The target is a DUF2505 domain-containing protein from Rhodococcus. Its binding site is a largely hydrophobic surface of helices, loops and strands, edged with charged residues.

Target sequence: MSRRIEHAATYDRSPQLLHTVLLDEAYWRARVEAVGGPAASLDSVERVDGGVEVRLTQSIPAEHLPSVVRKLRSGDLLVQRIERWGSLDGFSASGSFRASVPGTPVTLDGAHALSGDDASTTSRTTGTAKVAVPLVGAKIEKIIAENIAELLVIEQRFTVAWLAQR

The starting design was an 89-residue, three-helix minibinder: DDREERNERFRMLFRGFIEMFKEILRDNDLDDEDREELREIIRELREILRRAREDPDYFAENREEIVDLLDSLPVLLGVIPFVKLLRAQ

Here is the predicted structure of the unmutated complex.
């Protein structure tokens, strides 16, 4: 059973350049606009020492939810994300992410790592989807984890395009 | 009675989610693993309905688990089509 999220990417740029991008509010705003989905918002970008904390919200508006969902709950389906990155130490940096869906037993937690040399960066993300529901929760976790891994690919593709403009 | 009304509401919600997941399964863009996991979820929801039909106290005796399950199912209806939309861009 794989509720785990695992993703790796390689960039043809140094960890210094990639870390500079991760600190840049313009990058996060462009990313949210391009690949955050139809109702996404960038809530804050806060520099913390040599790193960053990014908060964003993704939502499915209530009028786009199936009628069975509207019978169960009112309002938009919200996903709240926090992305954190620490300072760069030589050629490496680490970070974390958390996502939650208010009013549901669904959470995601994970870690990021950058490493590399003057010419390239490897980025690794690991995490876990948790659905606190006996039996069926494990099946829901697997589907969520697989789809989040695909979202990470989409976000990596955006980052490659952003780096190409620099 | 009041219990039967509450039981019928839960049954209606589970049947509604089963129908929505069946609609997602008709989508040819799902990979085989996601299709099988979604079929397993439908089977579990049908088993819940079977147990509730056989025992009028089933929903009351398992209320916390039933509510938590119902609260989690909308996330599947959001995440699957959301990622497919983004992949198509």
């Amino acid at each position: 059973m794989s509720r785990r999220i695992e993703h790796a990417a390689t960039y043809d740029r140094s960890p210094q350049l990639l870390h500079t991008v991760l600190l840049d509010e313009a990058y996060w705003r462009a990313r949210v606009e391009a690949v955050g989905g139809p109702a996404a918002s960038l809530d804050s970008v806060e520099r913390v020492d040599g790193g960053v904390e990014v908060r964003l919200t993704q939502s499915i508006p209530a009028e786009h939810l199936p009628s069975v969902v509207r019978k169960l709950r009112s309002g938009d389906l919200l996903v709240q994300r926090i992305e954190r990155w620490g300072s760069l130490d030589g050629f490496s940096a680490s970070g974390s992410f958390r996502a939650s869906v208010p009013g549901t037993p669904v959470t995601l937690d994970g870690a990021h790592a950058l490493s590399g040399d003057d010419a390239s960066t490897t980025s690794r993300t690991t995490g876990t989807a948790k659905v606190a529901v006996p039996l069926v929760g494990a099946k829901i976790e697997k589907i969520i984890a697989e789809n989040i891994a695909e979202l990470l690919v989409i976000e990596q593709r955006f980052t490659v395009a952003w780096l190409a403009q620099r | 009675d009041d219990r039967e009304e509450r039981n019928e509401r839960f049954r209606m919600l589970f049947r509604g989610f089963i129908e929505m997941f069946k609609e997602i399964l008709r989508d040819n863009d799902l990979d085989d693993e996601d299709r099988e996991e979604l079929r397993e979820i439908i089977r579990e929801l049908r088993e819940i309905l079977r147990r509730a039909r056989e025992d009028p106290d089933y929903f009351a005796e398992n209320r916390e688990e039933i509510v938590d399950l119902l609260d989690s199912l909308p996330v599947l209806l959001g995440v699957i089509p959301f990622v497919k939309l983004l992949r198509a861009q």

All structures and binding effects here are model predictions, and experiments might show otherwise. Each step was made on the running best, and only improvements were carried forward.

The first step, Phe17 to Tyr with Val75 to Phe, was predicted to be strongly deleterious. Binder Phe17 had covered target Val68, Val69 and Leu72, whereas the more polar tyrosine kept only Leu72. At binder position 75, the larger ring reached target Ile60 and Val79 but left Thr104. Either substitution could have disturbed the fit.

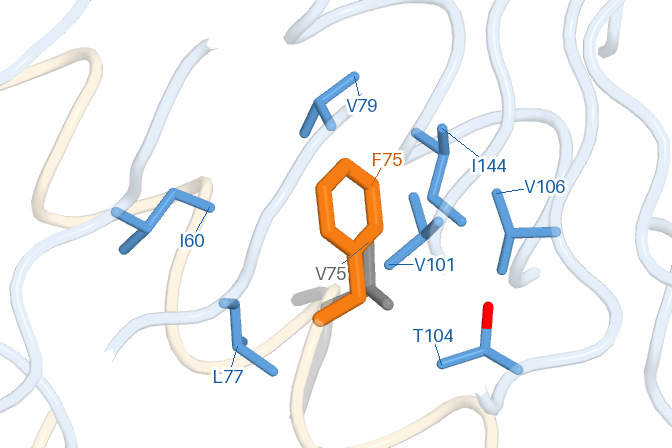
Val75 to Phe near target Ile60, Val101, Val106 and Ile144, with the old side chain gray, the new one orange and target residues blue. Only one of the repeated predictions is pictured each time, with dashes for its possible hydrogen bonds; the description keeps to bonds found in a majority of the models.

Glu37 to Met with Phe82 to His was expected to reduce affinity. Methionine still lay against target Lys142 and Ile143 but gave up the salt bridge to the lysine. Histidine only grazed the target around Gly36 and Gly37, where phenylalanine had rested, so lost packing may have contributed.

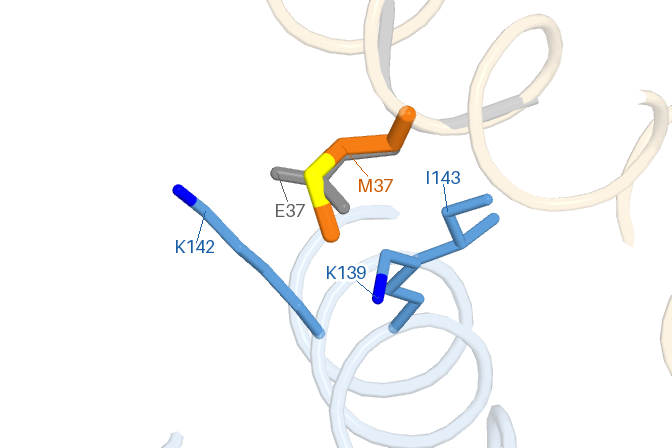
Glu37 to Met beside target Lys139, Lys142 and Ile143.

Asp34 to Ser with Ala88 to Arg was predicted to be beneficial, and became the running best. Binder residue 34 only brushed the target, and residue 88 made no lasting contact in either form. Removing a carboxylate near target Glu146 may have eased repulsion, but the contacts offer no firm explanation.

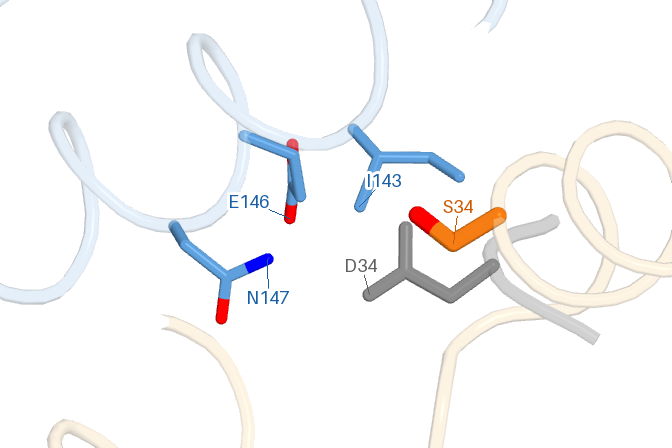
Asp34 to Ser near target Ile143, Glu146 and Asn147.

Pairing Phe17 to Tyr with Pro74 to Trp was predicted to be neutral. Tryptophan exchanged proline's contacts with target Val69 and Leu72 for Arg73, Leu77 and Thr104. Meanwhile the tyrosine disengaged and the binder's first helix lost target Lys71, so gains and losses may have cancelled.

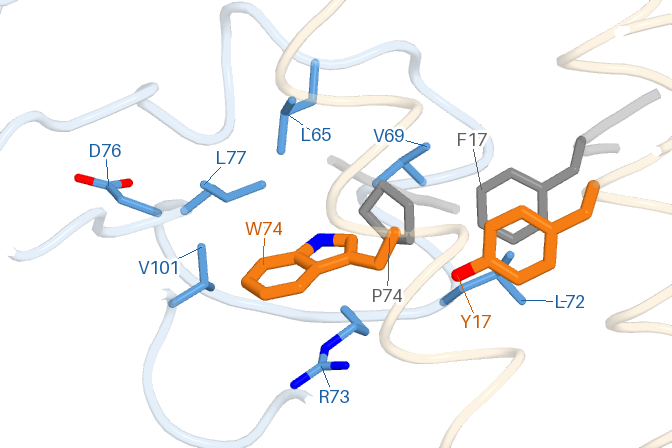
Pro74 to Trp and Phe17 to Tyr, with target Val69, Leu72, Arg73 and Leu77.

Together, Gly16 to Ala, Ala60 to Thr and Leu77 to Tyr were expected to reduce affinity sharply. The tyrosine found target Leu65, but binder residue 16 stayed marginal and residue 60 stayed off the interface. The first helix again lost target Lys71, though that had also happened in the neutral step and hardly explains the drop.

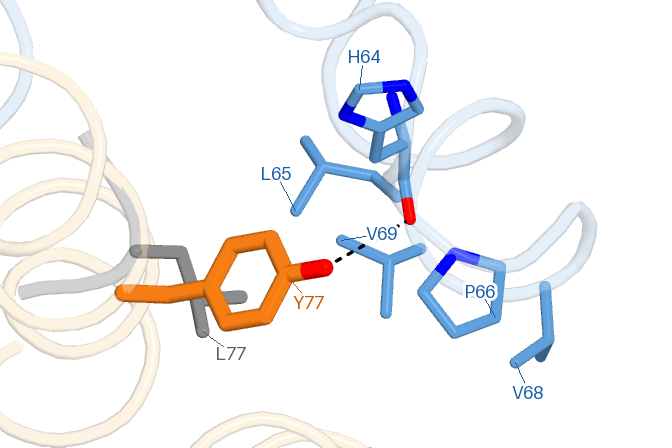
Leu77 to Tyr beside target His64, Leu65 and Pro66.

Leu77 to Ile, Leu86 to Glu and Gln89 to Leu were predicted to be strongly deleterious as a set, and the binder could not be placed reliably. Its Leu86 had sat against target Val35 and Ile154. A carboxylate would suit those nonpolar neighbours poorly, although that substitution was not tested alone.

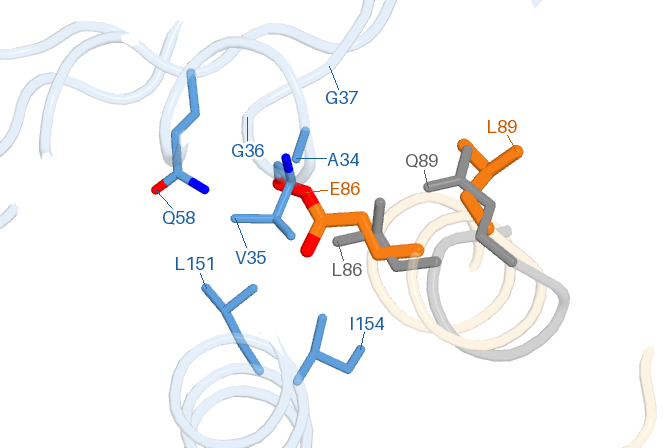
Leu86 to Glu and Gln89 to Leu, with target Ala34, Val35 and Ile154.

A large reduction in affinity was also expected from Leu38 to Val with Ile41 to Ala. Valine scarcely reached target Ile143, and alanine kept Lys139 while losing Val136 and Ile140. The binder's second helix probably needed the longer side chains to cover this hydrophobic strip.

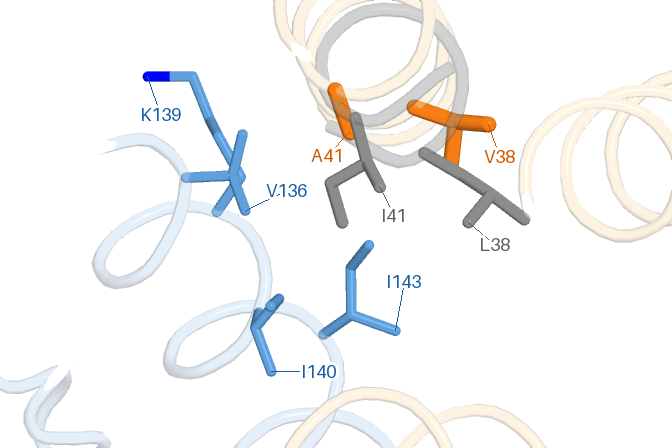
Ile41 to Ala and Leu38 to Val opposite target Val136, Lys139, Ile140 and Ile143.

Leu86 to Ile with Arg87 to Glu was predicted to be strongly deleterious. Isoleucine preserved the contacts with target Val35 and Ile154. The charge reversal is the likelier cause, since it replaced a salt bridge to target Glu150 with two neighbouring negative charges.

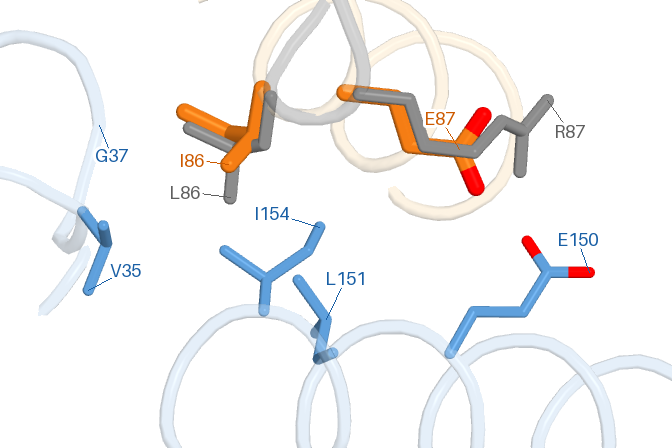
Leu86 to Ile and Arg87 to Glu near target Val35, Glu150 and Ile154.

The combination of Arg9 to Ala, Leu38 to Ala and Asp71 to Pro was expected to reduce affinity greatly, and gave no trustworthy binding arrangement. It removed an arginine that had hydrogen-bonded to the backbone of target Lys71 and a leucine that had covered target Ile143. Proline, lacking an amide hydrogen, may also have distorted the binder's third helix.

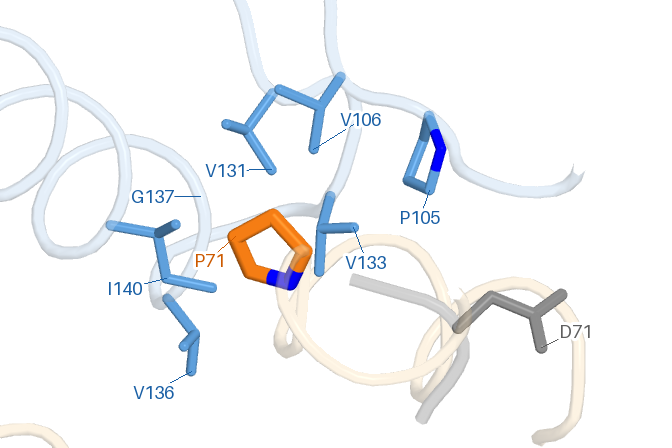
Asp71 to Pro, overlaid on the earlier design's pose, with target Pro105, Val106 and Val133.

Glu37 to Asp, Glu40 to Gln and Ile41 to Thr were jointly predicted to be strongly deleterious. Aspartate kept the salt bridge to target Lys142 but sat near the like-charged Glu146, while glutamine lost the bridge to target Lys139. Threonine let go of target Val136 and Ile140, as alanine had, again suggesting a need for hydrophobic bulk at binder position 41.

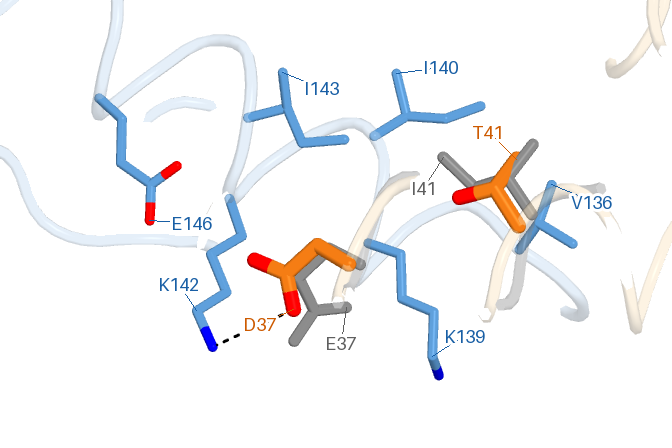
Glu37 to Asp and Ile41 to Thr, with target Val136, Ile140, Lys142 and Glu146.

Pro74 to Met with Phe82 to Gln was expected to enhance affinity, and both were carried forward. Methionine retained target Val69 and traded Leu72 for Arg73, which also formed a salt bridge with binder Asp71. Residue 82 moved from target Gly36 and Gly37 to Ile60. A flexible, helix-friendly side chain at 74 plausibly helped, but the two contributions cannot be separated.

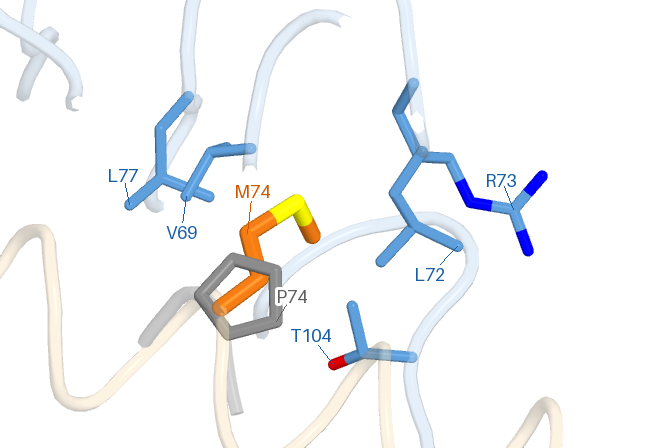
Pro74 to Met among target Val69, Leu72 and Arg73.

Next, Glu37 to Leu, Asp71 to Gln and Pro81 to Lys were predicted to be beneficial, giving a new running best. Leucine lay along target Lys139, Lys142 and Ile143, glutamine stayed on Thr104, and the new lysine reached target His64, where proline had made no stable contact. The salt bridges to target Lys142 and Arg73 both disappeared. Nonpolar packing on the lysine stems, or removal of another helical proline, may have outweighed that loss.

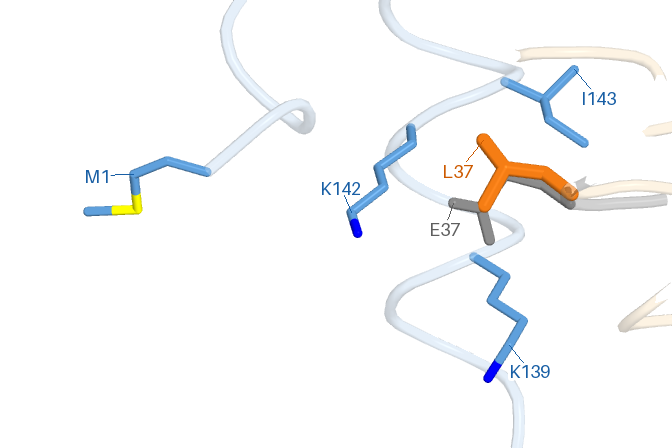
Glu37 to Leu beside target Lys139, Lys142 and Ile143.

Gln82 to Phe with Leu85 to Ala was predicted to be neutral. Glutamine had by then settled against target Pro61 and hydrogen-bonded to His64. The ring instead covered target Gly36, Gly37 and Ile60, apparently an even trade. Binder residue 85 had no persistent contact either way.

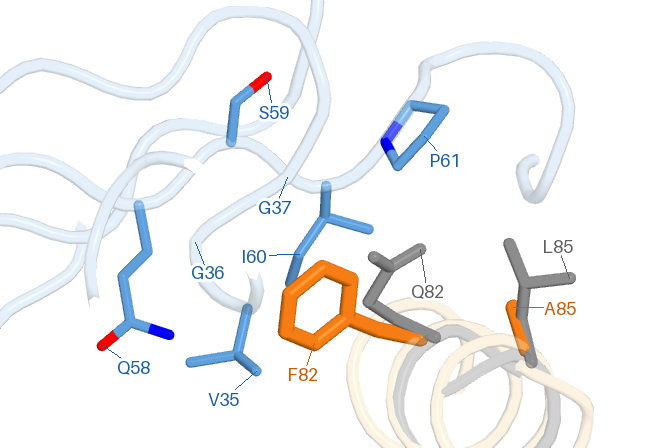
Gln82 to Phe and Leu85 to Ala, with target Gly36, Gly37, Ile60 and Pro61.

Glu44 to Asn, Met74 to Trp and Leu76 to Lys were expected to reduce affinity severely, leaving the binder's placement uncertain. Its Leu76 had rested on target Ile140 and Ile143, where burying a charge should be costly. Tryptophan at 74 had appeared in a neutral step, which casts suspicion on the lysine without isolating it.

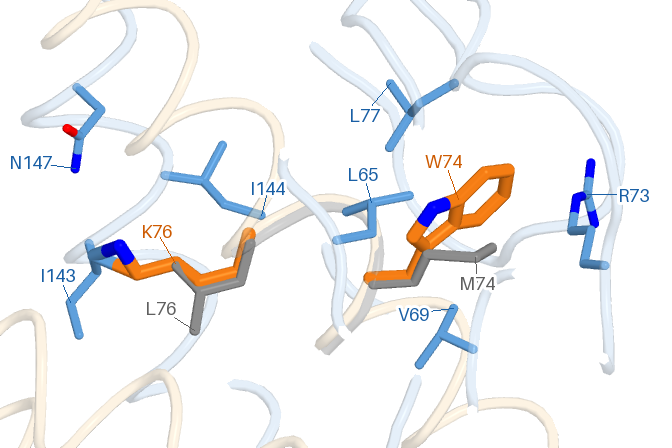
Met74 to Trp and Leu76 to Lys, with target Leu65, Arg73, Leu77 and Ile143.

Little change in affinity was expected from Glu44 to Tyr with Met74 to Ile. Tyrosine kept the contact with target Val136, while isoleucine held target Leu65 and Leu77 and swapped Arg73 for Val69. Both positions seemed to allow some variety.

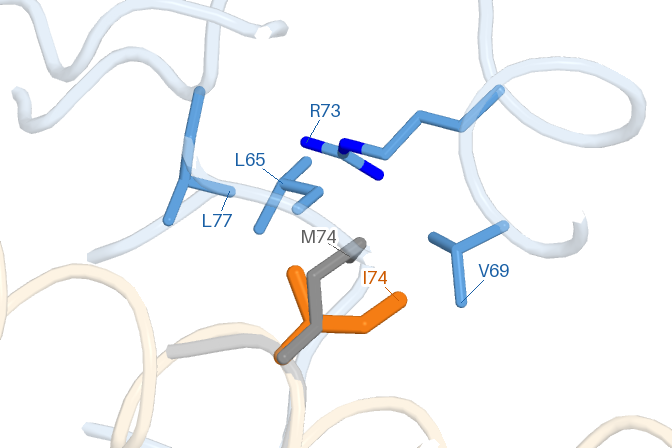
Met74 to Ile among target Leu65, Val69, Arg73 and Leu77.

Phe17 to Met, Met20 to Tyr and Leu77 to Tyr were likewise predicted to be neutral. Binder Tyr20 hydrogen-bonded to target Ser67, and Tyr77 spread from target Pro66 onto His64 and Leu65. Those gains were perhaps offset by weaker first-helix packing, including residue 17's loss of target Val69.

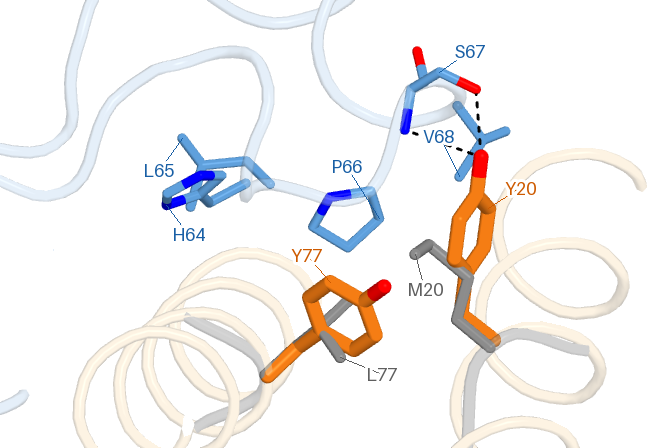
Met20 to Tyr and Leu77 to Tyr along target His64, Leu65, Pro66 and Ser67.

Arg9 to Leu with Gln82 to Phe was expected to leave affinity about the same. Leucine took over arginine's contact with target Leu72. Phenylalanine exchanged target Pro61 and His64 for Gly37, Gln58 and Ile60, again suggesting that either side chain could serve at binder position 82.

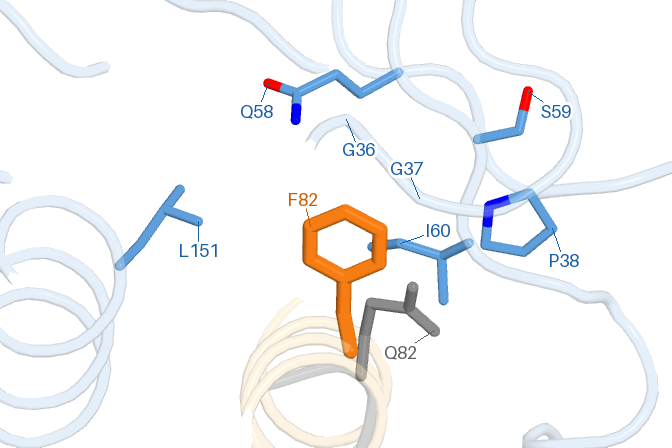
Gln82 to Phe near target Gly37, Gln58 and Ile60.

The best design overall came from the twelfth step and was predicted to bind far better than the start. It carried Ser34, Leu37, Gln71, Met74, Lys81, Gln82 and Arg88.

Final sequence: DDREERNERFRMLFRGFIEMFKEILRDNDLDDESRELLREIIRELREILRRAREDPDYFAENREEIVDLLQSLMVLLGVIKQVKLLRRQ

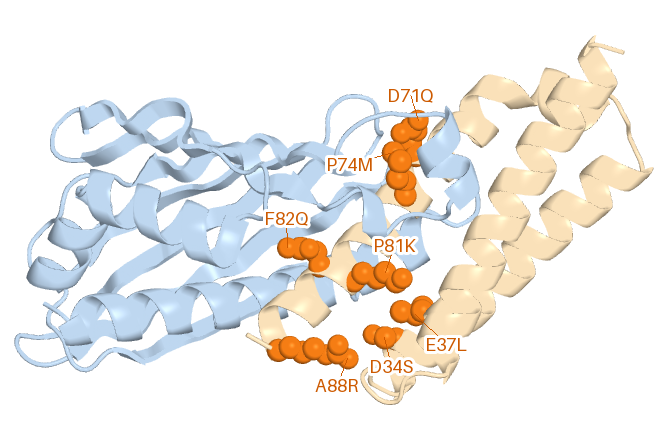
The final complex, with the target pale blue, the binder pale orange and side chains that differ from the start as orange spheres.

The predictions favor broad hydrophobic coverage by all three binder helices. On the first, Leu13, Phe17 and Met20 covered the target between Leu65 and Leu72. On the second, long aliphatic side chains at 37, 38 and 41 followed the target from Val136 to Ile143. On the third, Met74 met target Leu65 and Leu77, Val75 met Val101 and Val106, Leu76 met Ile140 and Ile143, and Leu86 met Val35 and Ile154.

They also favor designs without the prolines at binder positions 74 and 81, and leave some freedom at 9, 44 and 82. Since substitutions always came in groups, the warnings are inferences: avoid shrinking binder residues 38 and 41, placing charges at 76 or 86, or pointing acidic side chains toward target Glu146 and Glu150.